A tyrosine on a helix sits at the heart of this site, with a hydrophobic patch and a pair of glutamates close by. It belongs to our target, the antitoxin Xre/MbcA/ParS-like toxin-binding domain-containing protein from Nocardioides baekrokdamisoli. Every structure and every verdict on binding here comes from computation, not experiment.

The target sequence is: MRATEVRETPLDATQIKAVESLKSGDGLALLGLVVGQLASVESETLYKLLDVKPAHLERLVHGRTSIPKTVAAKWKPLADVLAQVRLVLEDEYLETWLRTPTPDLQGNTPLKCLTGNSRDRAKVAALAEHFSQTSFS

The starting binder is an antibody Fv: VH: QVQLKQSGPGLVQPSQSLSITCTVSGFSDTRDAVHWVRQSPGKGLEWLGLITPLNFTLYSPAFISRLSISEDNSKSQVFFKMNSLQADDTAIYFCAREEGRRHKRRLAYWGQGTSVTVSS VL: DIVMTQSQKFMSTTVGDRVSITCKASQNVNSYLAWYQQKPGQSPKLLIYSASTRNTGVPDRFTGSGSGTDFTLTISNMQSEDLADYFCQQLYDLANPTFGGGTKLEIK

Co-folded model of the target and the binder:
């Protein structure tokens, strides 16, 4: 399997703080920075699910504007799972992994599971939690 | 200290399968990939594939049809299996641990190697 | 695939000499380049990563340079223990991080 082109954009101080906020679970405004870095090819499904365009997302990140309740409700379940995944899978592998059919997900892609129902999202979260627990000393 | 210890058979019959286990200890970052690389006198070092957490694998196009990499996180083990071996698959097989991100990515720690001979 | 070419397969040298080993990528790999040393019967040992950053414990006489497609490993004040094979590897292509063919240093 051939990896997709990985973006090489150095993170500035605001973007680093955004990524750290996702790890703390307080990163809804900053989820879109992660999406923008991961969407090296157009993924209409992901942008449609998040109900955001790249330019709007950048304004949210850099302007520190409030996230509407309706947008937050759509983003939080996905952001929480992605934050768990990012604890165990580094960003450069994440985009390729999202699009790769995976045996542990019955041959579905992680992206399909994350954009599916809550049960499918929970399967992804369970994988990330399991590995995190086995990596504790 | 990160350490990789390899085990597996050294002599294989043609058309048989090769299986090697790499036991990884002393993790500095559990997200780092484990790579497989082989070395033969005629071809030097050849990259074969890798595995990351969540059982995510990437394979060299030259080997993807007969290569399988898997892991058992509870035992800190990575399993390498290659099918349909031929005489020119005679090589030393290494597992190696990736370290670093982006331009700093490198294979920082290597197993001791498994010498594999495929009888002609 | 990104082809990594080390045009010198063998190089003869003398203790104290300055040796330069070249590595050329078939396309831009930025600074995603590592150098490895391998002595007979041993596993490869990381020398340089990010094209020019020495790994911990690597003597100052080893320097890496270059970016893009052309890279050089330079060994100043060559020592007898530097007798080894030297390989470059690009790690730009996440799914196929290929190696160069190697350069064998021989001490006269």
């Amino acid at each position: 399997m051939r990896a997709t082109e990985v973006r090489e954009t150095p993170l500035d101080a605001t973007q680093i703080k955004a990524v750290e906020s996702l790890k703390s679970g307080d990163g809804l405004a900053l989820l879109g920075l992660v999406v923008g870095q991961l969407a090296s090819v157009e993924s209409e499904t992901l942008y449609k699910l998040l109900d955001v365009k790249p330019a709007h997302l950048e304004r949210l990140v850099h302007g520190r504007t409030s996230i509407p309740k309706t947008v937050a409700a759509k983003w939080k379940p996905l952001a929480d799972v992605l934050a768990q995944v990012r604890l165990v899978l580094e960003d450069e592998y994440l985009e390729t992994w999202l699009r790769t059919p995976t045996p542990d997900l019955q041959g579905n892609t992680p992206l399909k599971c994350l954009t599916g129902n809550s049960r499918d999202r929970a399967k992804v979260a369970a994988l990330a939690e399991h590995f995190s627990q086995t990596s504790f000393s | 200290q990160v350490q990789l210890k390899q085990s597996g058979p050294g002599l294989v019959q043609p058309s048989q399968s090769l299986s090697i286990t790499c036991t990884v200890s002393g993790f500095s970052d559990t997200r780092d990939a484990v790579h497989w690389v082989r070395q033969s006198p005629g071809k030097g070092l050849e990259w074969l594939g890798l595995i990351t957490p969540l059982n995510f694998t990437l394979y060299s196009p030259a080997f993807i049809s007969r290569l399988s990499i898997s892991e058992d996180n509870s035992k800190s083990q990575v399993f390498f299996k290659m099918n349909s071996l031929q005489a020119d698959d005679t090589a030393i097989y290494f597992c190696a641990r990736e370290e670093g991100r982006r331009h700093k990515r490198r294979l920082a720690y290597w197993g001791q190697g498994t010498s594999v001979t495929v009888s002609s | 695939d990104i082809v990594m070419t080390q045009s010198q397969k063998f190089m003869s040298t003398t203790v104290g000499d300055r040796v330069s080993i070249t590595c050329k990528a078939s396309q831009n790999v930025n600074s995603y380049l590592a150098w490895y040393q391998q002595k007979p019967g041993q596993s490869p040992k990381l020398l340089i990563y990010s094209a020019s950053t020495r790994n911990t414990g690597v003597p100052d006489r080893f320097t890496g340079s270059g970016s893009g497609t052309d890279f050089t490993l330079t060994i100043s004040n060559m020592q007898s223990e530097d007798l080894a094979d030297y390989f470059c590897q690009q790690l730009y292509d996440l799914a196929n991080p290929t190696f160069g063919g190697g350069t064998k240093l021989e001490i006269k």

HC and LC mark the binder's heavy and light chains, each numbered sequentially, and residues without either label are the target's. Each trial is compared with the working design, the best so far.

We begin in CDR-H1, where HC R31 hydrogen-bonds to the backbone of R86 and rests against L87 and V88. Would we regret ordering HC R31W?

Prediction: Probably; binding gets much worse. The variant has no reliable modelled placement, so its contacts are unknown. A rigid indole may be a poor substitute for a flexible side chain that reaches a backbone carbonyl.

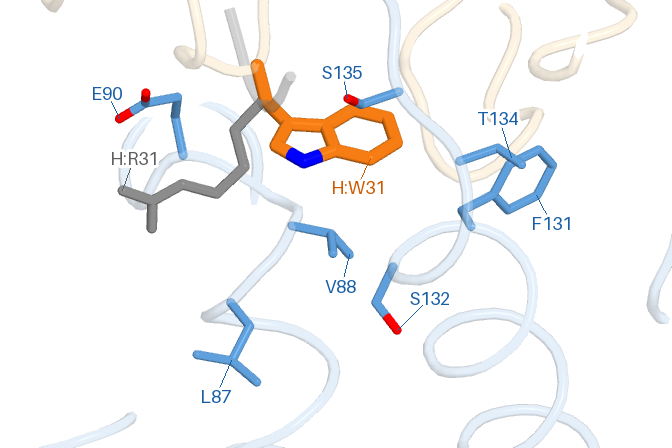
HC R31W is shown near L87, V88 and E90, with the old side chain gray, the new one orange and target residues blue. Each close-up shows one of several predicted models, with close polar atoms joined by dashes; the discussion ignores those that don't recur across predictions.

HC P53, in CDR-H2, touches V88. What would you expect HC P53I to do to binding strength, if anything?

Prediction: Probably weaken it. No trustworthy bound arrangement emerges. Isoleucine is hydrophobic enough for a valine neighbour, so the loss may reflect proline's role in shaping the loop.

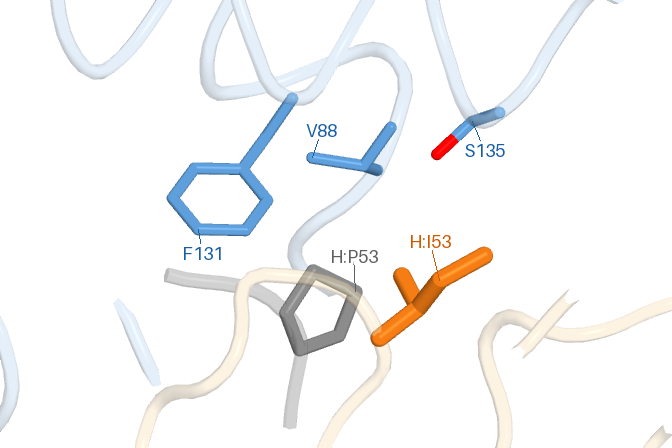
HC P53I is shown with V88, F131 and S135.

HC T30, in CDR-H1, only grazes S135. In your opinion, does HC T30I push affinity up or down?

Prediction: Neither direction, it seems. The isoleucine lies against S135 and F136, and framework residue HC N73 also picks up F136. Contact near the target's C-terminus may simply be worth little, and the replacement is not kept.

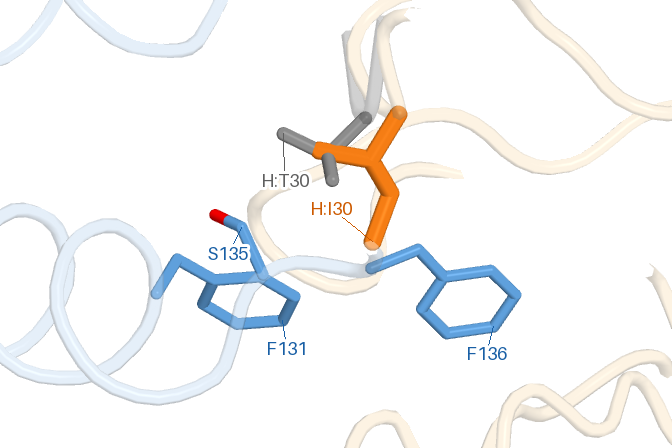
HC T30I appears beside F131, S135 and F136.

Return to HC R31, with its hold on R86, L87 and V88, and add HC N55, a CDR-H2 residue that brushes D104. Say we engineer in HC R31W and HC N55H together: gain, loss, or no real change?

Prediction: Loss. The complex is too uncertain to read. The tryptophan is a suspect, given its showing alone, but the histidine has no trial of its own.

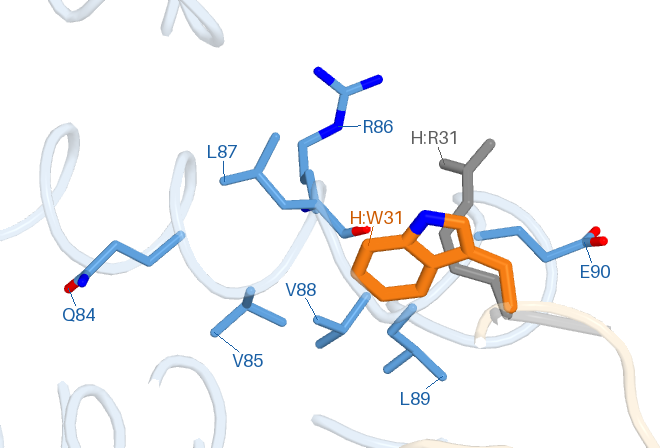
HC R31W is laid onto the earlier design's pose, near R86, L87, V88 and E90.

HC F56, in CDR-H2, nestles against Y93, our central tyrosine, along with T96, W97 and T100. What verdict would you give HC F56H?

Prediction: Unfavourable; binding goes down sharply. Without a dependable structure, we can only infer that a polar imidazole suits this surface of rings and threonine methyl groups poorly.

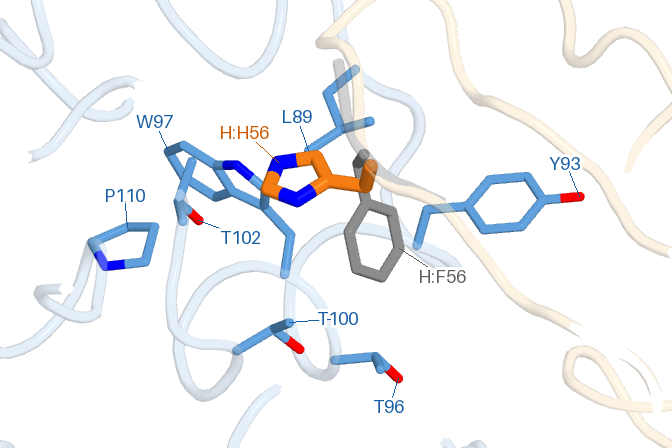
HC F56H is overlaid on the earlier pose among Y93, T96, W97 and T100.

Stay with HC F56 and the same neighbours. Plainly, does HC F56Y, which adds just a hydroxyl, help or harm binding?

Prediction: It harms, and badly. Again the binder cannot be placed with confidence. The hydroxyl adds length and polarity, and the patch may offer it neither room nor a well-placed hydrogen-bond partner.

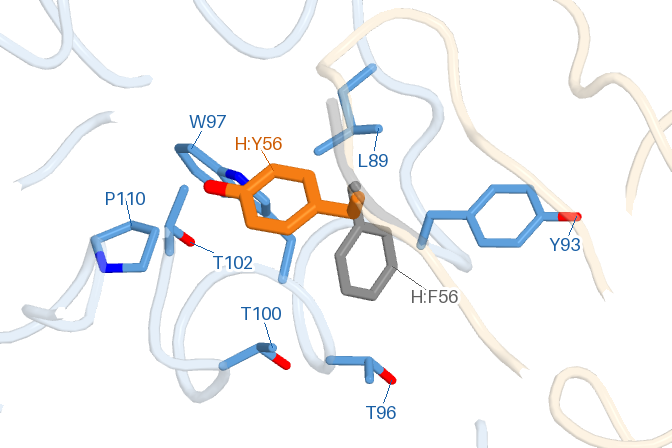
HC F56Y is overlaid on the earlier pose among Y93, T96, W97 and T100.

Over in CDR-L3, LC A95 makes glancing contact with M1. Is LC A95L something we would regret ordering?

Prediction: Probably; binding gets far worse. No convincing complex is modelled, and so faint an original contact does not explain so large a loss. Perhaps leucine crowds its own loop or the target's N-terminus.

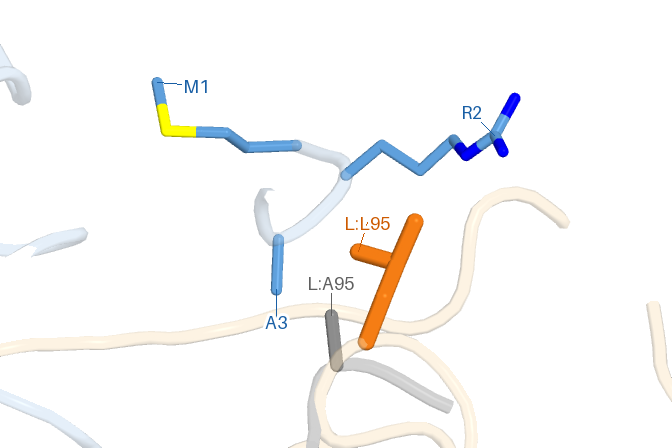
LC A95L is superimposed on the earlier pose beside M1, R2 and A3.

HC P53 touches V88, while LC L94, in CDR-L3, leans on Y93. What would you expect from HC P53I combined with LC L94I?

Prediction: Probably much weaker binding. The new contacts cannot be assigned. Since the pair fares worse than HC P53I alone, branching closer to the backbone at LC position 94 may add a cost, perhaps by spoiling the fit against Y93.

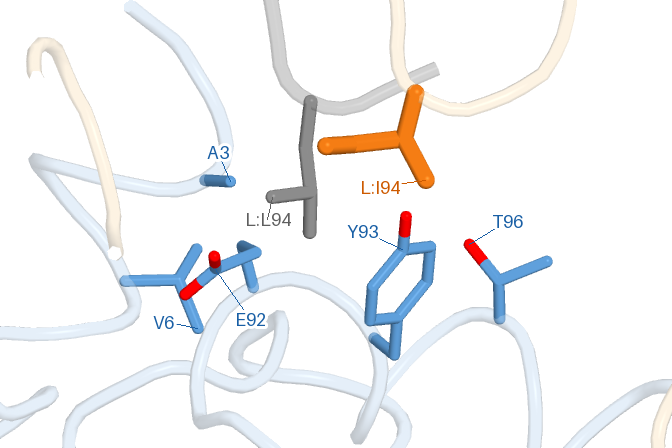
LC L94I is shown with A3, E92, Y93 and T96.

HC F56 covers the patch around W97, and HC R101, in CDR-H3, forms a salt bridge with E90. Do you think HC F56W with HC R101M pushes affinity up or down?

Prediction: Down. The bound geometry is unresolved. Tryptophan may be too bulky for the patch, and methionine cannot form the salt bridge, but this trial cannot divide the blame.

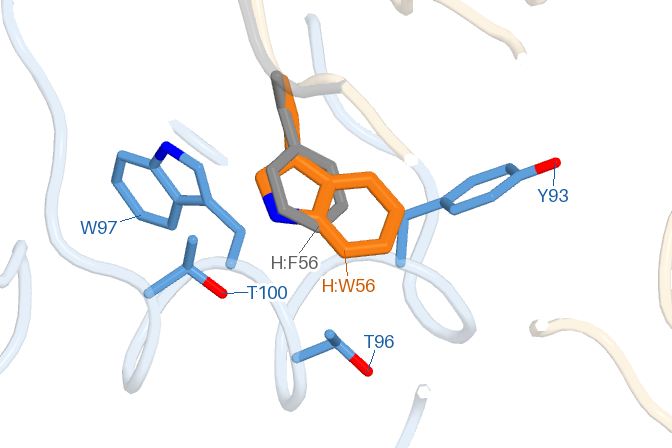
HC F56W is laid onto the earlier pose with Y93, T96, W97 and T100.

HC L54 reaches from CDR-H2 in among V88, L89, W97, L127 and A128. Say we engineer in HC L54S: gain, loss, or no real change?

Prediction: Loss. There is no firm structure to inspect, but a small polar serine would probably leave this hydrophobic hollow unfilled. Our working design is still the starting one.

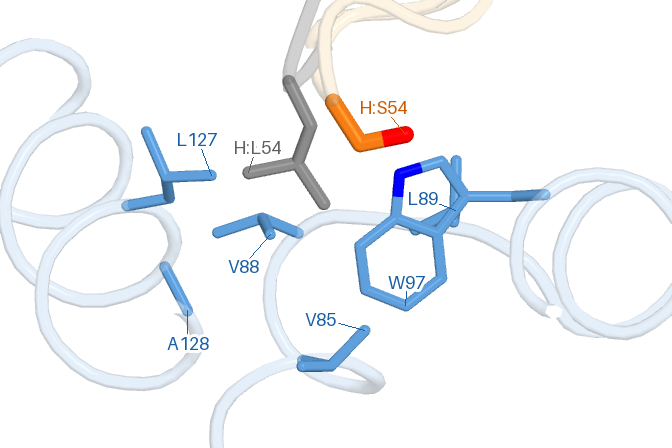
HC L54S is overlaid on the earlier pose amid V88, L89, W97, L127 and A128.

Consider HC F56 again, set against Y93, T96, W97 and T100. What verdict would you give HC F56L?

Prediction: Favourable; binding goes up. Leucine keeps the same partners, and nearby HC L54 now reaches V85 as well. Alongside histidine, tyrosine and tryptophan, this suggests that the patch prefers a compact nonpolar side chain and has no need of a ring. HC F56L enters the working design.

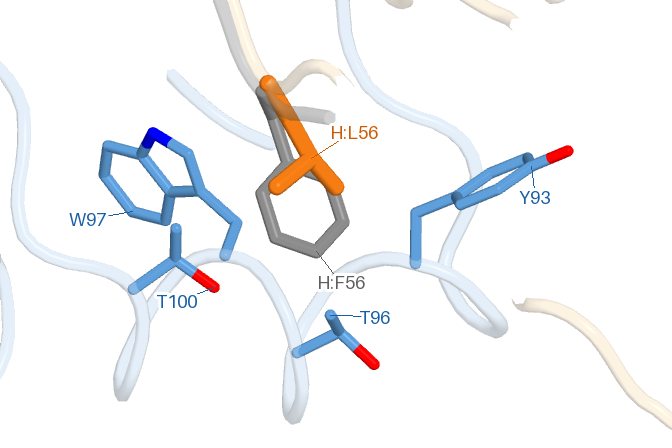
HC F56L is shown among Y93, T96, W97 and T100.

HC T57, in CDR-H2, has no lasting contact with the target, whereas HC R101 lies against E90 and pairs with its charge. Tell me plainly: do HC T57I and HC R101S together help or harm binding?

Prediction: They help. The isoleucine still makes no consistent contact, and the serine only skims E90 and E92. Elsewhere, HC R31 gains L89 and LC L94 gains A3, while HC R102 loses a salt bridge to D91. The loops may be settling differently, but the contacts give no clear explanation, and neither replacement can be credited alone. Both are carried forward.

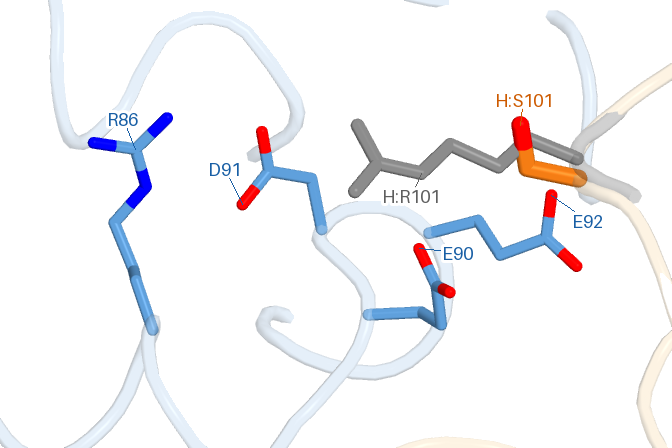
HC R101S appears with R86, E90, D91 and E92.

In this working design, HC R31 runs along L87, V88, L89 and E90, forming a salt bridge with that glutamate. Would we regret ordering HC R31Q?

Prediction: Probably; binding gets worse. Glutamine retains only V88. HC R102 recovers its bridge to D91, and HC D29 no longer sits near the like charge of E90, yet these do not compensate. Arginine's reach and positive charge both seem to matter.

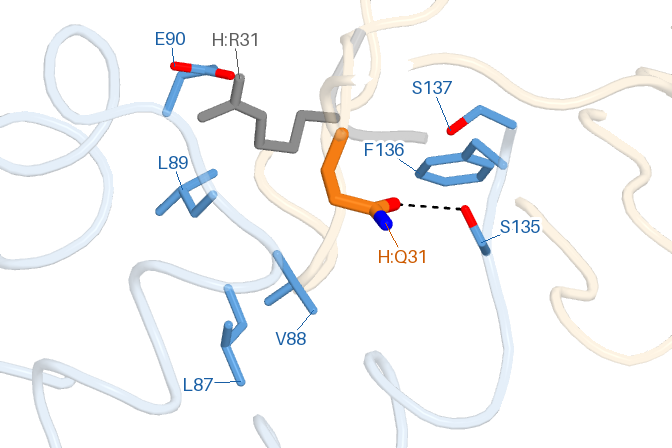
HC R31Q is shown beside L87, V88, L89 and E90.

HC R31 therefore still spans L87 to E90, and HC R102, in CDR-H3, makes a backbone hydrogen bond to E92. What would you expect HC R31I with HC R102N to do to binding?

Prediction: Probably weaken it. Isoleucine scarcely reaches V88 and E90, and the asparagine's backbone bonds to E90 instead of E92. HC T30 loses its packing against S135 and HC R105 its hydrogen bond to Y93, although HC D29 again moves clear of E90. Losing HC R31 is a plausible cause, consistent with the other replacements there, but HC R102N may contribute.

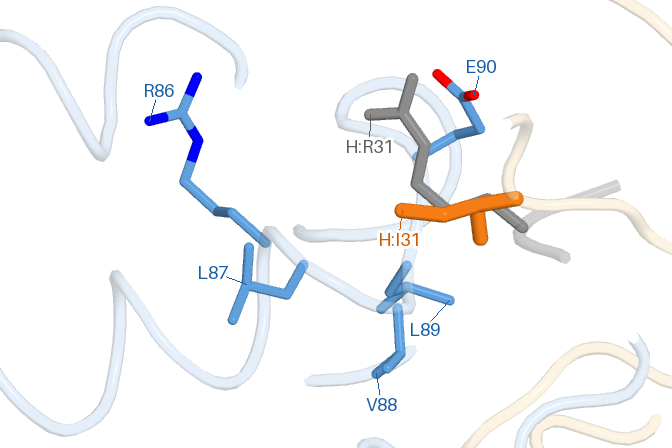
HC R31I is shown with R86, L87, V88, L89 and E90.

The best design overall carries HC F56L, HC T57I and HC R101S. It is predicted to bind far better than the start, with moderate confidence in its modelled interface.

Its sequence is: VH: QVQLKQSGPGLVQPSQSLSITCTVSGFSDTRDAVHWVRQSPGKGLEWLGLITPLNLILYSPAFISRLSISEDNSKSQVFFKMNSLQADDTAIYFCAREEGSRHKRRLAYWGQGTSVTVSS VL: DIVMTQSQKFMSTTVGDRVSITCKASQNVNSYLAWYQQKPGQSPKLLIYSASTRNTGVPDRFTGSGSGTDFTLTISNMQSEDLADYFCQQLYDLANPTFGGGTKLEIK

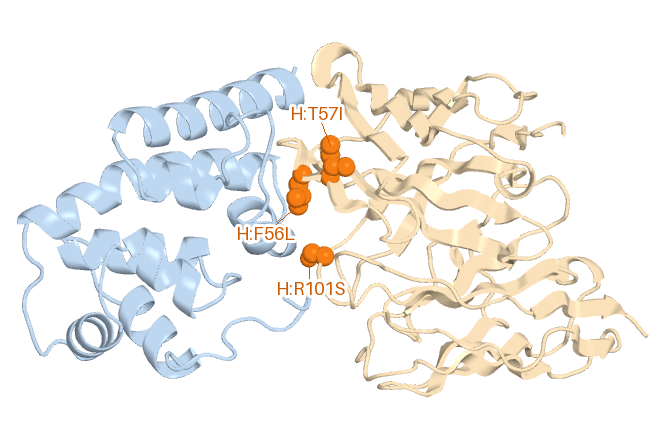
The whole final complex shows the target in pale blue, the binder in pale orange and the side chains that differ from the start as orange spheres.

So what does this target want from a binder? The predictions favour a nonpolar CDR-H2 surface: HC L54 in the hollow lined by V85, V88, L89, W97 and L127, a compact HC L56 against Y93, T96, W97 and T100, and HC P53 beside V88. They also favour a long, positive side chain at HC position 31, where arginine follows L87 through E90.

In the final model, LC L94, HC A33, HC L50 and HC T52 surround Y93, while HC E98 and HC R105 hydrogen-bond to it and HC R105 bridges to E92, though most of these go untested. Not every salt bridge appears necessary, since the one from HC R101 is given up in a favourable pair of replacements.

The predictions argue against polar or larger rings at HC position 56, a small polar residue at HC position 54, trading away HC R31 or HC P53, and extra bulk at LC position 95. Added hydrophobic contact near F136 brings no expected gain.